# Substitutions in a minibinder against a Mycobacterium terramassiliense ORFan

Target, an ORFan protein from Mycobacterium terramassiliense: MVSADRQLAQARLYPALSVRQETQAGTVVAPDHWVVVINNSGDPTAAFPPGTISRAAPLTPLKDLARRVRGFIVVDARSTFGAVLDVADELAAEEPDPEPTVIVVVDSGRVAGVSTPAELKNQLFRIRYASRGVALPGPITLPKIVRYCQYHETDELCGWTQHFAKRPPQMPPCSNPRQLSDHLFVW

Starting minibinder: SRSFLFGPEDSARRQLERMAARYRAEGLSPGQRARRFARFLAKYRKISRRISADRVRDALEDFRDVLRASGVSDEDIERFARAVMRA

Structure prediction before any mutation:
């Protein structure tokens, strides 16, 4: 399929900020960005969802927060949707995945953004239908908003990913099957 | 700190354990599991310019106990580690 041969350089990505591992949490001012921690060799070593850093003690170096992040892979932006999804699907345990693999996209040595397998599949799905001229079933609720639950207790982040048509006026209960305690989804 | 294939050490080990459990549940023999894992690492190296030979070797060392429990010999682990490094 021609759309599966599209490169991640052409994908829509969640915004991300690269920061050095020694950076203190309180100095990071990007509440709507993923935060990708870079070691002294320039390698990503952690990826924090939006809002995670703002809840840490301000003087804590980001390298000390690494236990709070879920796993990720690092991919080159020249890689195709198909090749990246082939790798990511091998890592997937189940659907829905309670801890989906984060995809850190690097372009020319710099972090270009962050995605997930579900987001890449959603983009690929829309491309395939558009290129075939197939009428989609029913009204299309677009754009979908992919949000990562920012609830946490002590130093454990919920991290559950849910899809919304738009920001709800009232947050639903979080659907995380591994939740420590019942909570509402935190935007 | 050590280089880990899939992020922080605890997360990477969990991902490897889930992959091994899935391969076992699919009915793959120990040799098939080892080849499947080697193929996965080769694919990942192609899409990530940042995975070094050291990171691959560290991942295999962390996964060693899982591979042994799956019936993969130390000789086979080293053989396919060399194959992945050449890919």
């Amino acid at each position: 399929m021609v759309s599966a041969d599209r490169q991640l350089a052409q994908a829509r990505l969640y915004p991300a900020l690269s920061v050095r591992q020694e950076t203190q949490a309180g100095t990071v001012v990007a509440p709507d960005h993923w935060v990708v921690v870079i070691n002294n060799s320039g390698d990503p070593t952690a990826a924090f969802p939006p809002g995670t850093i703002s809840r840490a003690a301000p003087l804590t170096p980001l390298k000390d927060l690494a236990r709070r992040v879920r796993g990720f892979i690092v991919v080159d932006a020249r890689s195709t949707f198909g090749a990246v999804l082939d790798v990511a699907d091998e890592l997937a345990a189940e659907e829905p995945d309670p801890e989906p693999t984060v995809i850190v996209v690097v372009d020319s040595g710099r972090v270009a953004g962050v995605s997930t397998p579900a987001e890449l599949k959603n983009q690929l799905f829309r491309i395939r239908y558009a290129s075939r001229g197939v009428a989609l079933p029913g009204p299309i609720t677009l754009p979908k908003i992919v949000r990562y639950c920012q609830y946490h207790e002590t130093d454990e982040l919920c991290g559950w990913t849910q899809h919304f048509a738009k920001r709800p006026p009232q947050m639903p209960p979080c659907s995380n099957p591994r939740q420590l305690s019942d909570h509402l989804f935190v935007w | 700190s050590r280089s880990f294939l899939f992020g922080p050490e605890d997360s990477a080990r969990r991902q490897l354990e889930r992959m091994a459990a899935r391969y076992r549940a699919e009915g793959l023999s120990p040799g098939q599991r080892a080849r499947r894992f080697a193929r996965f690492l080769a694919k990942y190296r192609k899409i990530s310019r940042r995975i070094s030979a050291d990171r691959v070797r560290d991942a295999l060392e962390d996964f060693r106990d899982v591979l042994r429990a799956s019936g993969v010999s130390d000789e086979d682990i080293e053989r396919f580690a060399r194959a992945v490094m050449r890919a």

All structures and all statements about binding here come from computation, not from experimental measurement.

## Round 1: M19Y and R36N

Changing M to Y at position 19 and R to N at position 36 makes predicted affinity fall far below that of the starting design, which serves as the reference. In the reference, M19 on the binder's first helix packs against target L91, and R36 on its second helix forms a salt bridge with target E90. Y19 only grazes target E94, and the short, neutral N36 has no stable partner. The pose shifts, and although binder K43 picks up a salt bridge to E90, binder R22 and Y23 each lose part of their hold on the target. Either substitution could be responsible, and neither is kept.

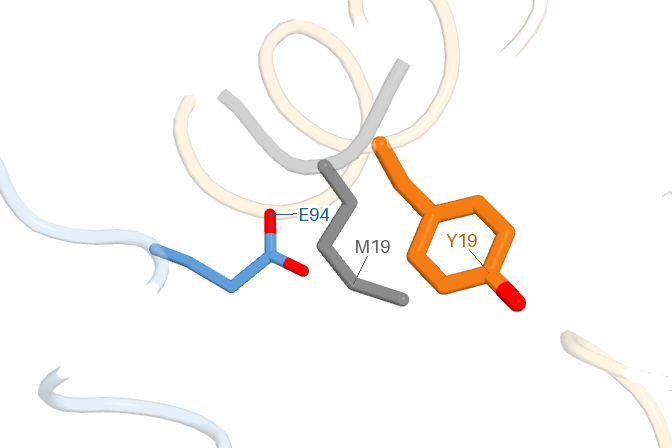
M19Y near target E94, with the old binder laid onto the new pose; old side chains are gray, new ones orange and target residues blue. Only one of the repeated predictions is pictured each time, with dashes for its possible hydrogen bonds; only those that persist from model to model count as bonds in the text.

## Round 2: I47D

With I to D at position 47, the predicted effect is strongly negative. I47, on the binder's second helix, nestles among target V75, S79, A83, V84 and V87, while its backbone hydrogen bonds to target D76 and S79. The variant cannot be placed on the target with confidence. A likely reason is that a carboxylate is costly to bury in such a nonpolar pocket. The reference retains I47.

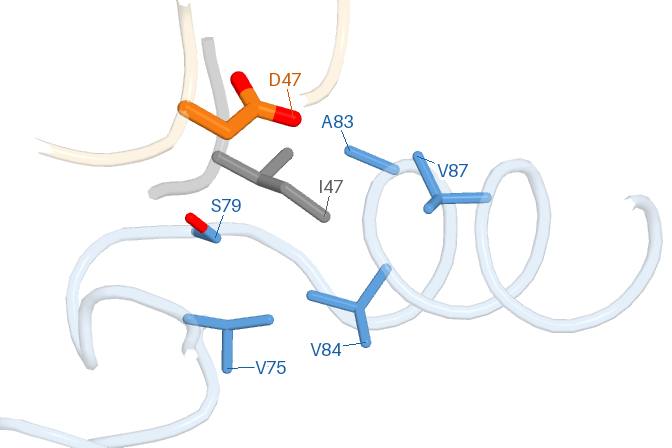
I47D laid onto the earlier design's pose, with target V75, S79, A83, V84 and V87.

## Round 3: L5D

A variant carrying L to D at position 5 underperforms the reference in silico. L5, in the binder's N-terminal loop, only brushes target F72, and D5 makes similarly faint contact with target R68. The pose moves: binder R22 gains packing on target E94, but binder R22 and R50 lose hydrogen bonds to the backbones of target A92 and G42, respectively. The cost may come from this rearrangement, since the leucine itself makes so little contact. L5 stays.

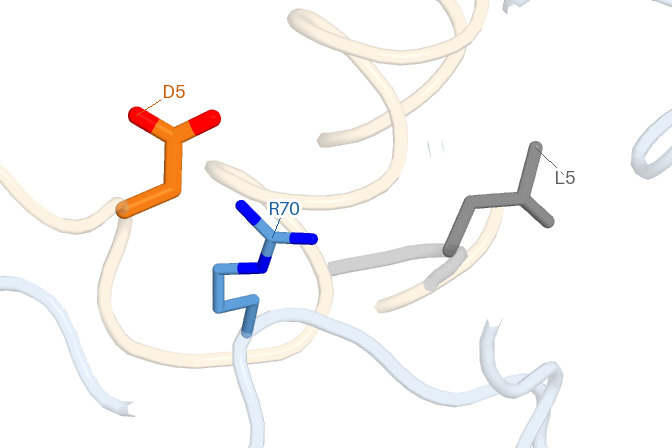
L5D near target R70, with the old binder laid onto the new pose.

## Round 4: P8D and I47P

Predicted affinity is much lower after P to D at position 8 and I to P at position 47, and no reliable pose emerges. In the reference, binder P8 rests its ring on target A66, V69 and F72, a nonpolar patch poorly suited to aspartate. Proline at position 47 lacks a backbone amide hydrogen and could distort the segment that pairs with target D76. The two effects cannot be separated, and both substitutions are dropped.

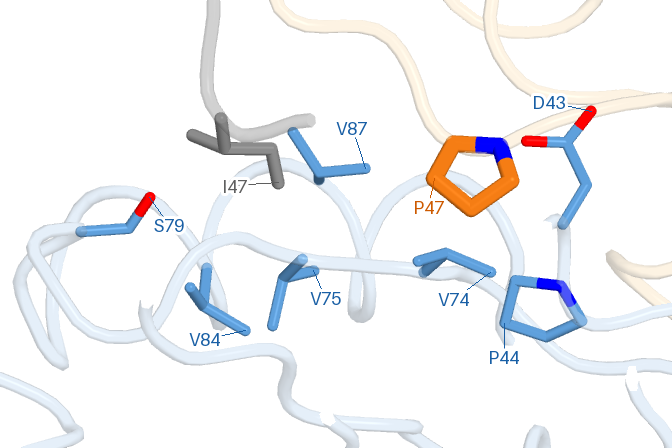
I47P laid onto the earlier design's pose, with target D43, P44, V74, V75, S79, V84 and V87.

## Round 5: S11A and A34V

For S to A at position 11 together with A to V at position 34, predicted affinity rises. On the binder's first helix, S11 lies at the fringe of target V69, R70 and G71, and A11 remains in light contact with R70 and G71. Position 34, on the second helix, has no persistent target contact as either residue. Nearby on the first helix, binder Q15 gains a hydrogen bond to the backbone of target L91.

Alanine favors helix formation more than serine does, and valine could alter packing within the binder, so the benefit may be indirect. Neither substitution can be credited alone. This variant becomes the reference.

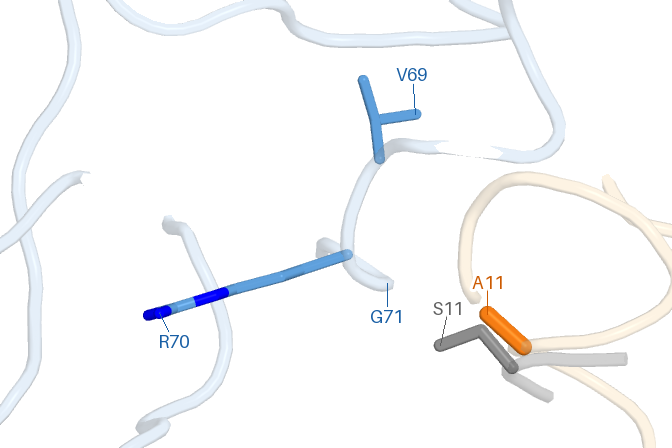
S11A with target V69, R70 and G71.

## Round 6: R50N

Substituting R to N at position 50 leaves predicted affinity essentially unchanged. R50, in the loop after the binder's second helix, forms a salt bridge with target D43 and a hydrogen bond to the backbone of target G42. N50 gives up both and merely skims D43. These peripheral polar contacts appear to contribute little, perhaps because water competes for them. The reference keeps R50.

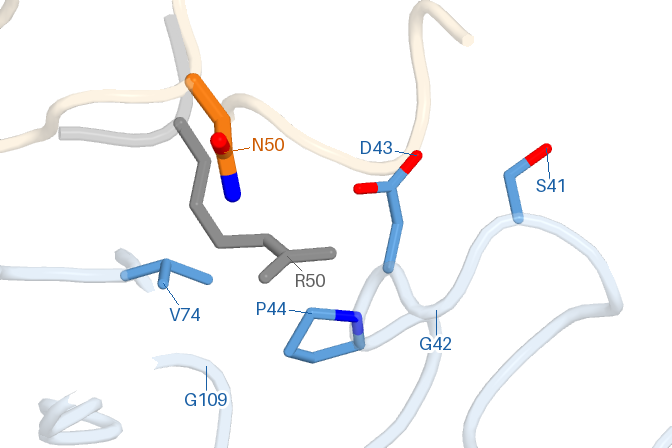
R50N with target S41, G42, D43, P44, V74 and G109.

## Round 7: F4K

The variant with F to K at position 4 outperforms the reference in silico. F4, in the binder's N-terminal loop, packs against target D43, whereas K4 has no lasting target contact. Binder R22 gains packing on target E90, while binder P8 loses contact with target V69 and binder R55 loses a salt bridge to D43.

These contacts do not clearly explain the gain. Lysine may tolerate an exposed site near an acidic residue better than an aromatic ring does, but it forms no salt bridge in the model. K4 joins A11 and V34 in the new reference.

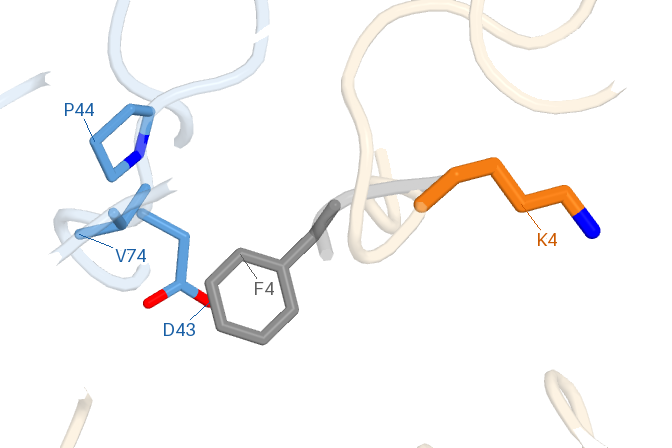
F4K with target D43, P44 and V74.

## Round 8: R14H

R to H at position 14 has a large negative predicted effect. R14 reaches from the binder's first helix to form a salt bridge with E99 in a target loop. Histidine is shorter and mostly uncharged at neutral pH, and H14 makes no steady contact with the target. The return of the salt bridge between binder R55 and target D43 does not compensate. A long, positive side chain seems to suit this position, and R14 is retained.

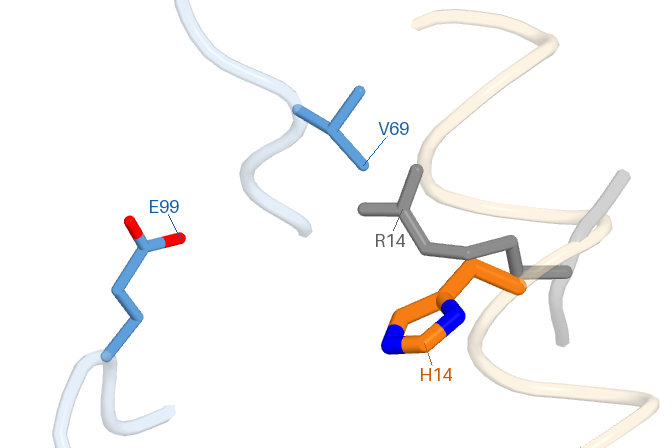
R14H with target V69 and E99.

## Round 9: A12S

The predicted effect of A to S at position 12 is neutral. Neither residue engages the target from this site on the binder's first helix. Elsewhere, binder R50 gains contacts with target G42 and P44, binder R49 stops packing on target D76, and the salt bridge from binder R14 to target E99 disappears. That this bridge can go without a net penalty suggests its loss is not the whole explanation for round 8. The reference is unchanged.

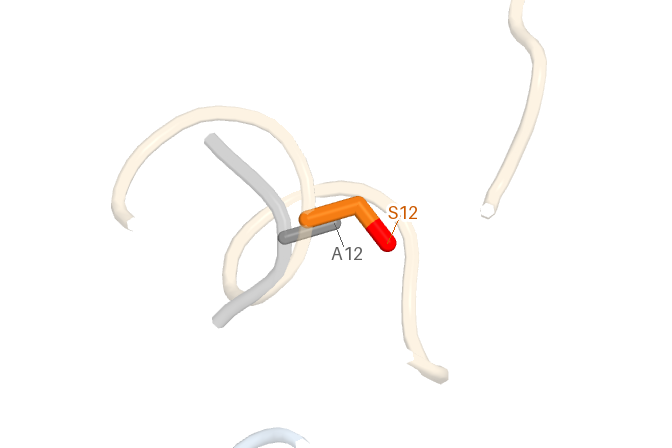
A12S, with no target residue close enough to be drawn.

## Round 10: I47M

After I to M at position 47, predicted affinity falls sharply. Binder M47 still packs against target V75, S79, A83, V84 and V87 and keeps the backbone pairing with target D76. However, its backbone hydrogen bond to S79 is missing, and binder R49 no longer packs on D76. Binder P8 regains target V69.

The penalty is larger than these modest changes suggest. Together with the aspartate result, it implies that the pocket prefers the compact, branched shape of isoleucine as well as its nonpolar character. I47 remains in place.

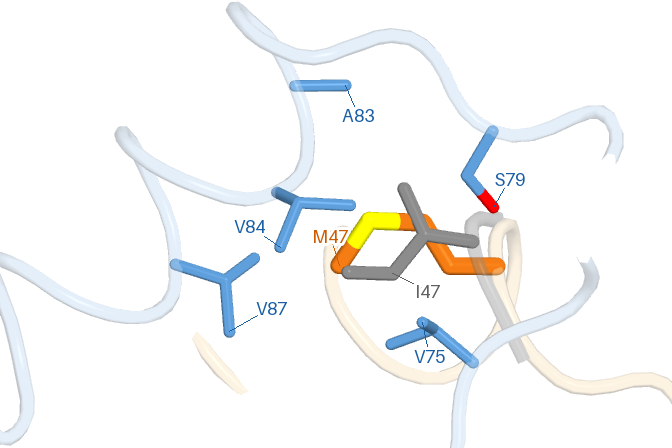
I47M with target V75, S79, A83, V84 and V87.

## Round 11: F40Q and Y44V

Combining F to Q at position 40 with Y to V at position 44 gives a variant that underperforms by a wide margin in silico and has no dependable pose. In the reference, these aromatic residues sit a turn apart on the binder's second helix. F40 covers target V87, E90 and L91, while Y44 packs on target I73 and V87 and hydrogen bonds to the backbone of target V74. Glutamine is polar, and valine is too small to fill the tyrosine's space and has no hydroxyl. The pair probably strips out much of the nonpolar core of the interface, though the share of each is unknown. Neither is carried forward.

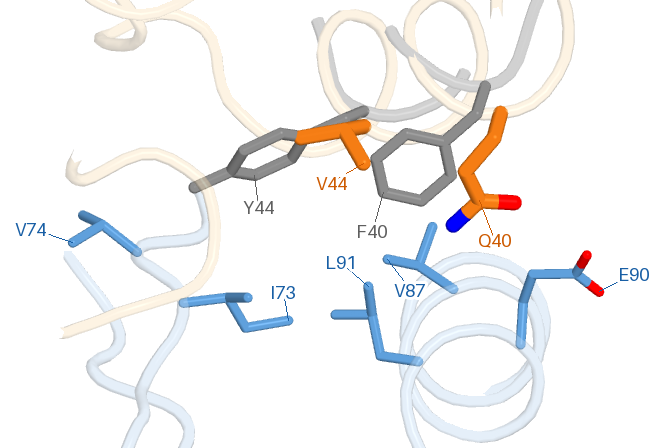
F40Q and Y44V with target I73, V74, V87, E90 and L91.

## Round 12: G7W

Predicted affinity is lower with G to W at position 7. G7, in the binder's N-terminal loop, lies lightly against target G71 and F72. W7 packs on F72, and binder P8 and R18 gain contacts with target V69 and A93, respectively. However, neighboring binder F6 loses its backbone hydrogen bond to F72. Glycine may permit a loop conformation that this bond requires, and the added packing evidently does not make up for it. The reference keeps G7.

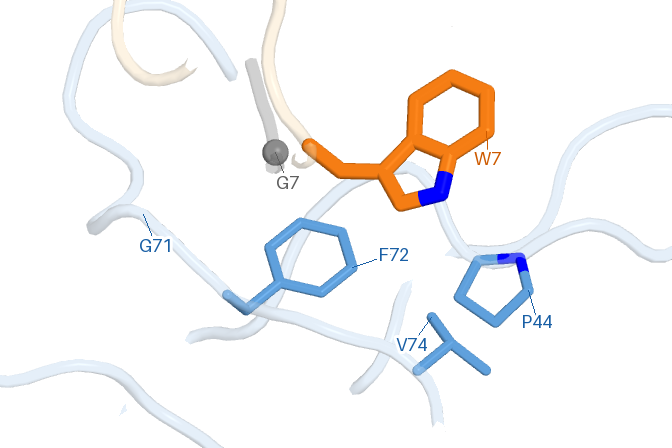
G7W with target P44, G71, F72 and V74.

## Round 13: R18Y

Introducing R to Y at position 18 has a negative predicted effect. In the reference, R18 sits a turn from R14 on the binder's first helix and also forms a salt bridge with target E99. Y18 trades this for packing on target A93, and binder P8 regains target V69. As at position 14, the result is consistent with a preference for positive charge facing this acidic part of the target. R18 is kept.

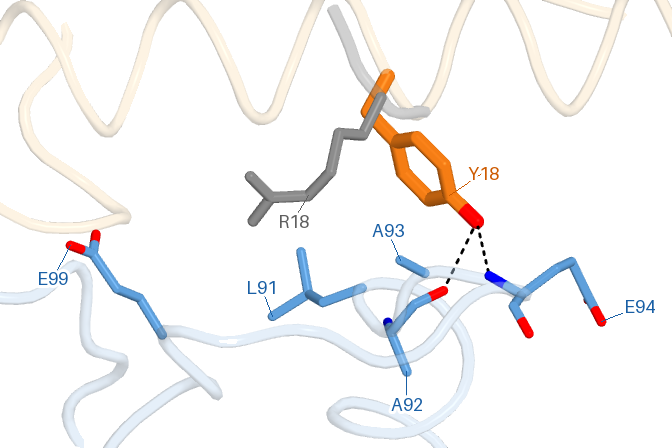
R18Y with target L91, A92, A93, E94 and E99.

## Round 14: Y23K and R49F

When Y to K at position 23 accompanies R to F at position 49, predicted affinity drops steeply and the pose becomes uncertain. In the reference, Y23 on the binder's first helix hydrogen bonds to target E90. R49, just past the second helix, packs on target D76 and R78 and forms a salt bridge with D76, despite the nearby positive charge of R78. Phenylalanine cannot make that bridge, and lysine may not reproduce the tyrosine's geometry even though its charge complements E90. The loss cannot be assigned to one substitution, and both are discarded.

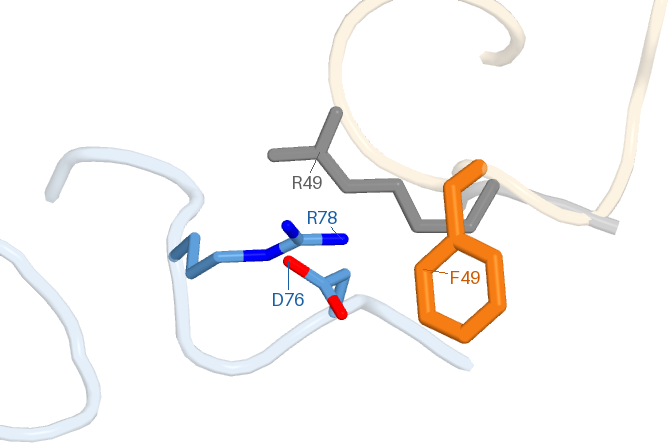
R49F laid alongside target D76 and R78.

## Round 15: R49W

With R to W at position 49, the design underperforms the reference in silico. Binder W49 leaves target D76 and R78 and packs on target G42, V106 and G109 instead. Binder S48 loses its hydrogen bond to the backbone of target V74, and binder R22 loses packing on target E90, while binder P8 regains target V69. The new aromatic contacts seem not to offset the lost polar ones, a reading also compatible with the phenylalanine variant. R49 stays.

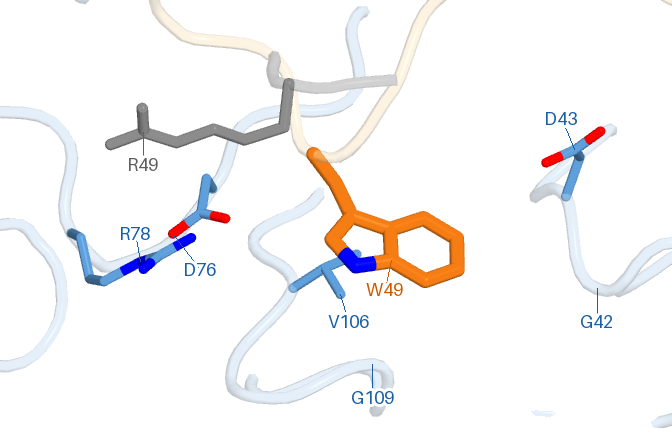
R49W with target G42, D43, D76, R78, V106 and G109.

## Final design

The best design is the reference from round 7, carrying F to K at position 4, S to A at position 11 and A to V at position 34. Its predicted affinity is much higher than that of the starting design, and its interface is modelled with confidence.

Final minibinder: SRSKLFGPEDAARRQLERMAARYRAEGLSPGQRVRRFARFLAKYRKISRRISADRVRDALEDFRDVLRASGVSDEDIERFARAVMRA

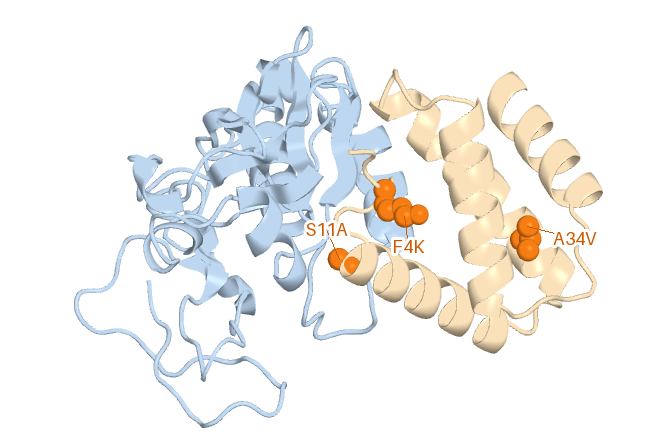
The final complex, with the target in pale blue, the binder in pale orange and the side chains that differ from the start as orange spheres.

## What the predictions favor against this target

The predictions favor a nonpolar core against the target's I73–V75 strand and A83–L91 helix. Binder I47 fills the pocket around target V75, V84 and V87, where neither aspartate nor methionine is an adequate replacement. Binder F40 and Y44 supply aromatic packing beside it, although they are tested only as a pair, and binder F6 and M19 help cover target L91. Hydrogen bonds to the target backbone appear worth preserving, from binder F6 to F72, binder Y44 and S48 to V74, and binder I47 to D76.

Around this core, the models favor long, positive side chains facing the target's acids: binder R14 and R18 at E99, binder K43 at D86 and E90, and binder R49 at D76. Binder R22 and Y23 add hydrogen bonds at target E90. The predictions argue against aromatic replacements at binder positions 7, 18 and 49, histidine at 14 and aspartate at 5, while positions 12 and 50 tolerate the small polar residues tried. The predicted gains come from the margins of the interface, with lysine at position 4 and the pairing of alanine at 11 with valine at 34, and they leave the core residues intact.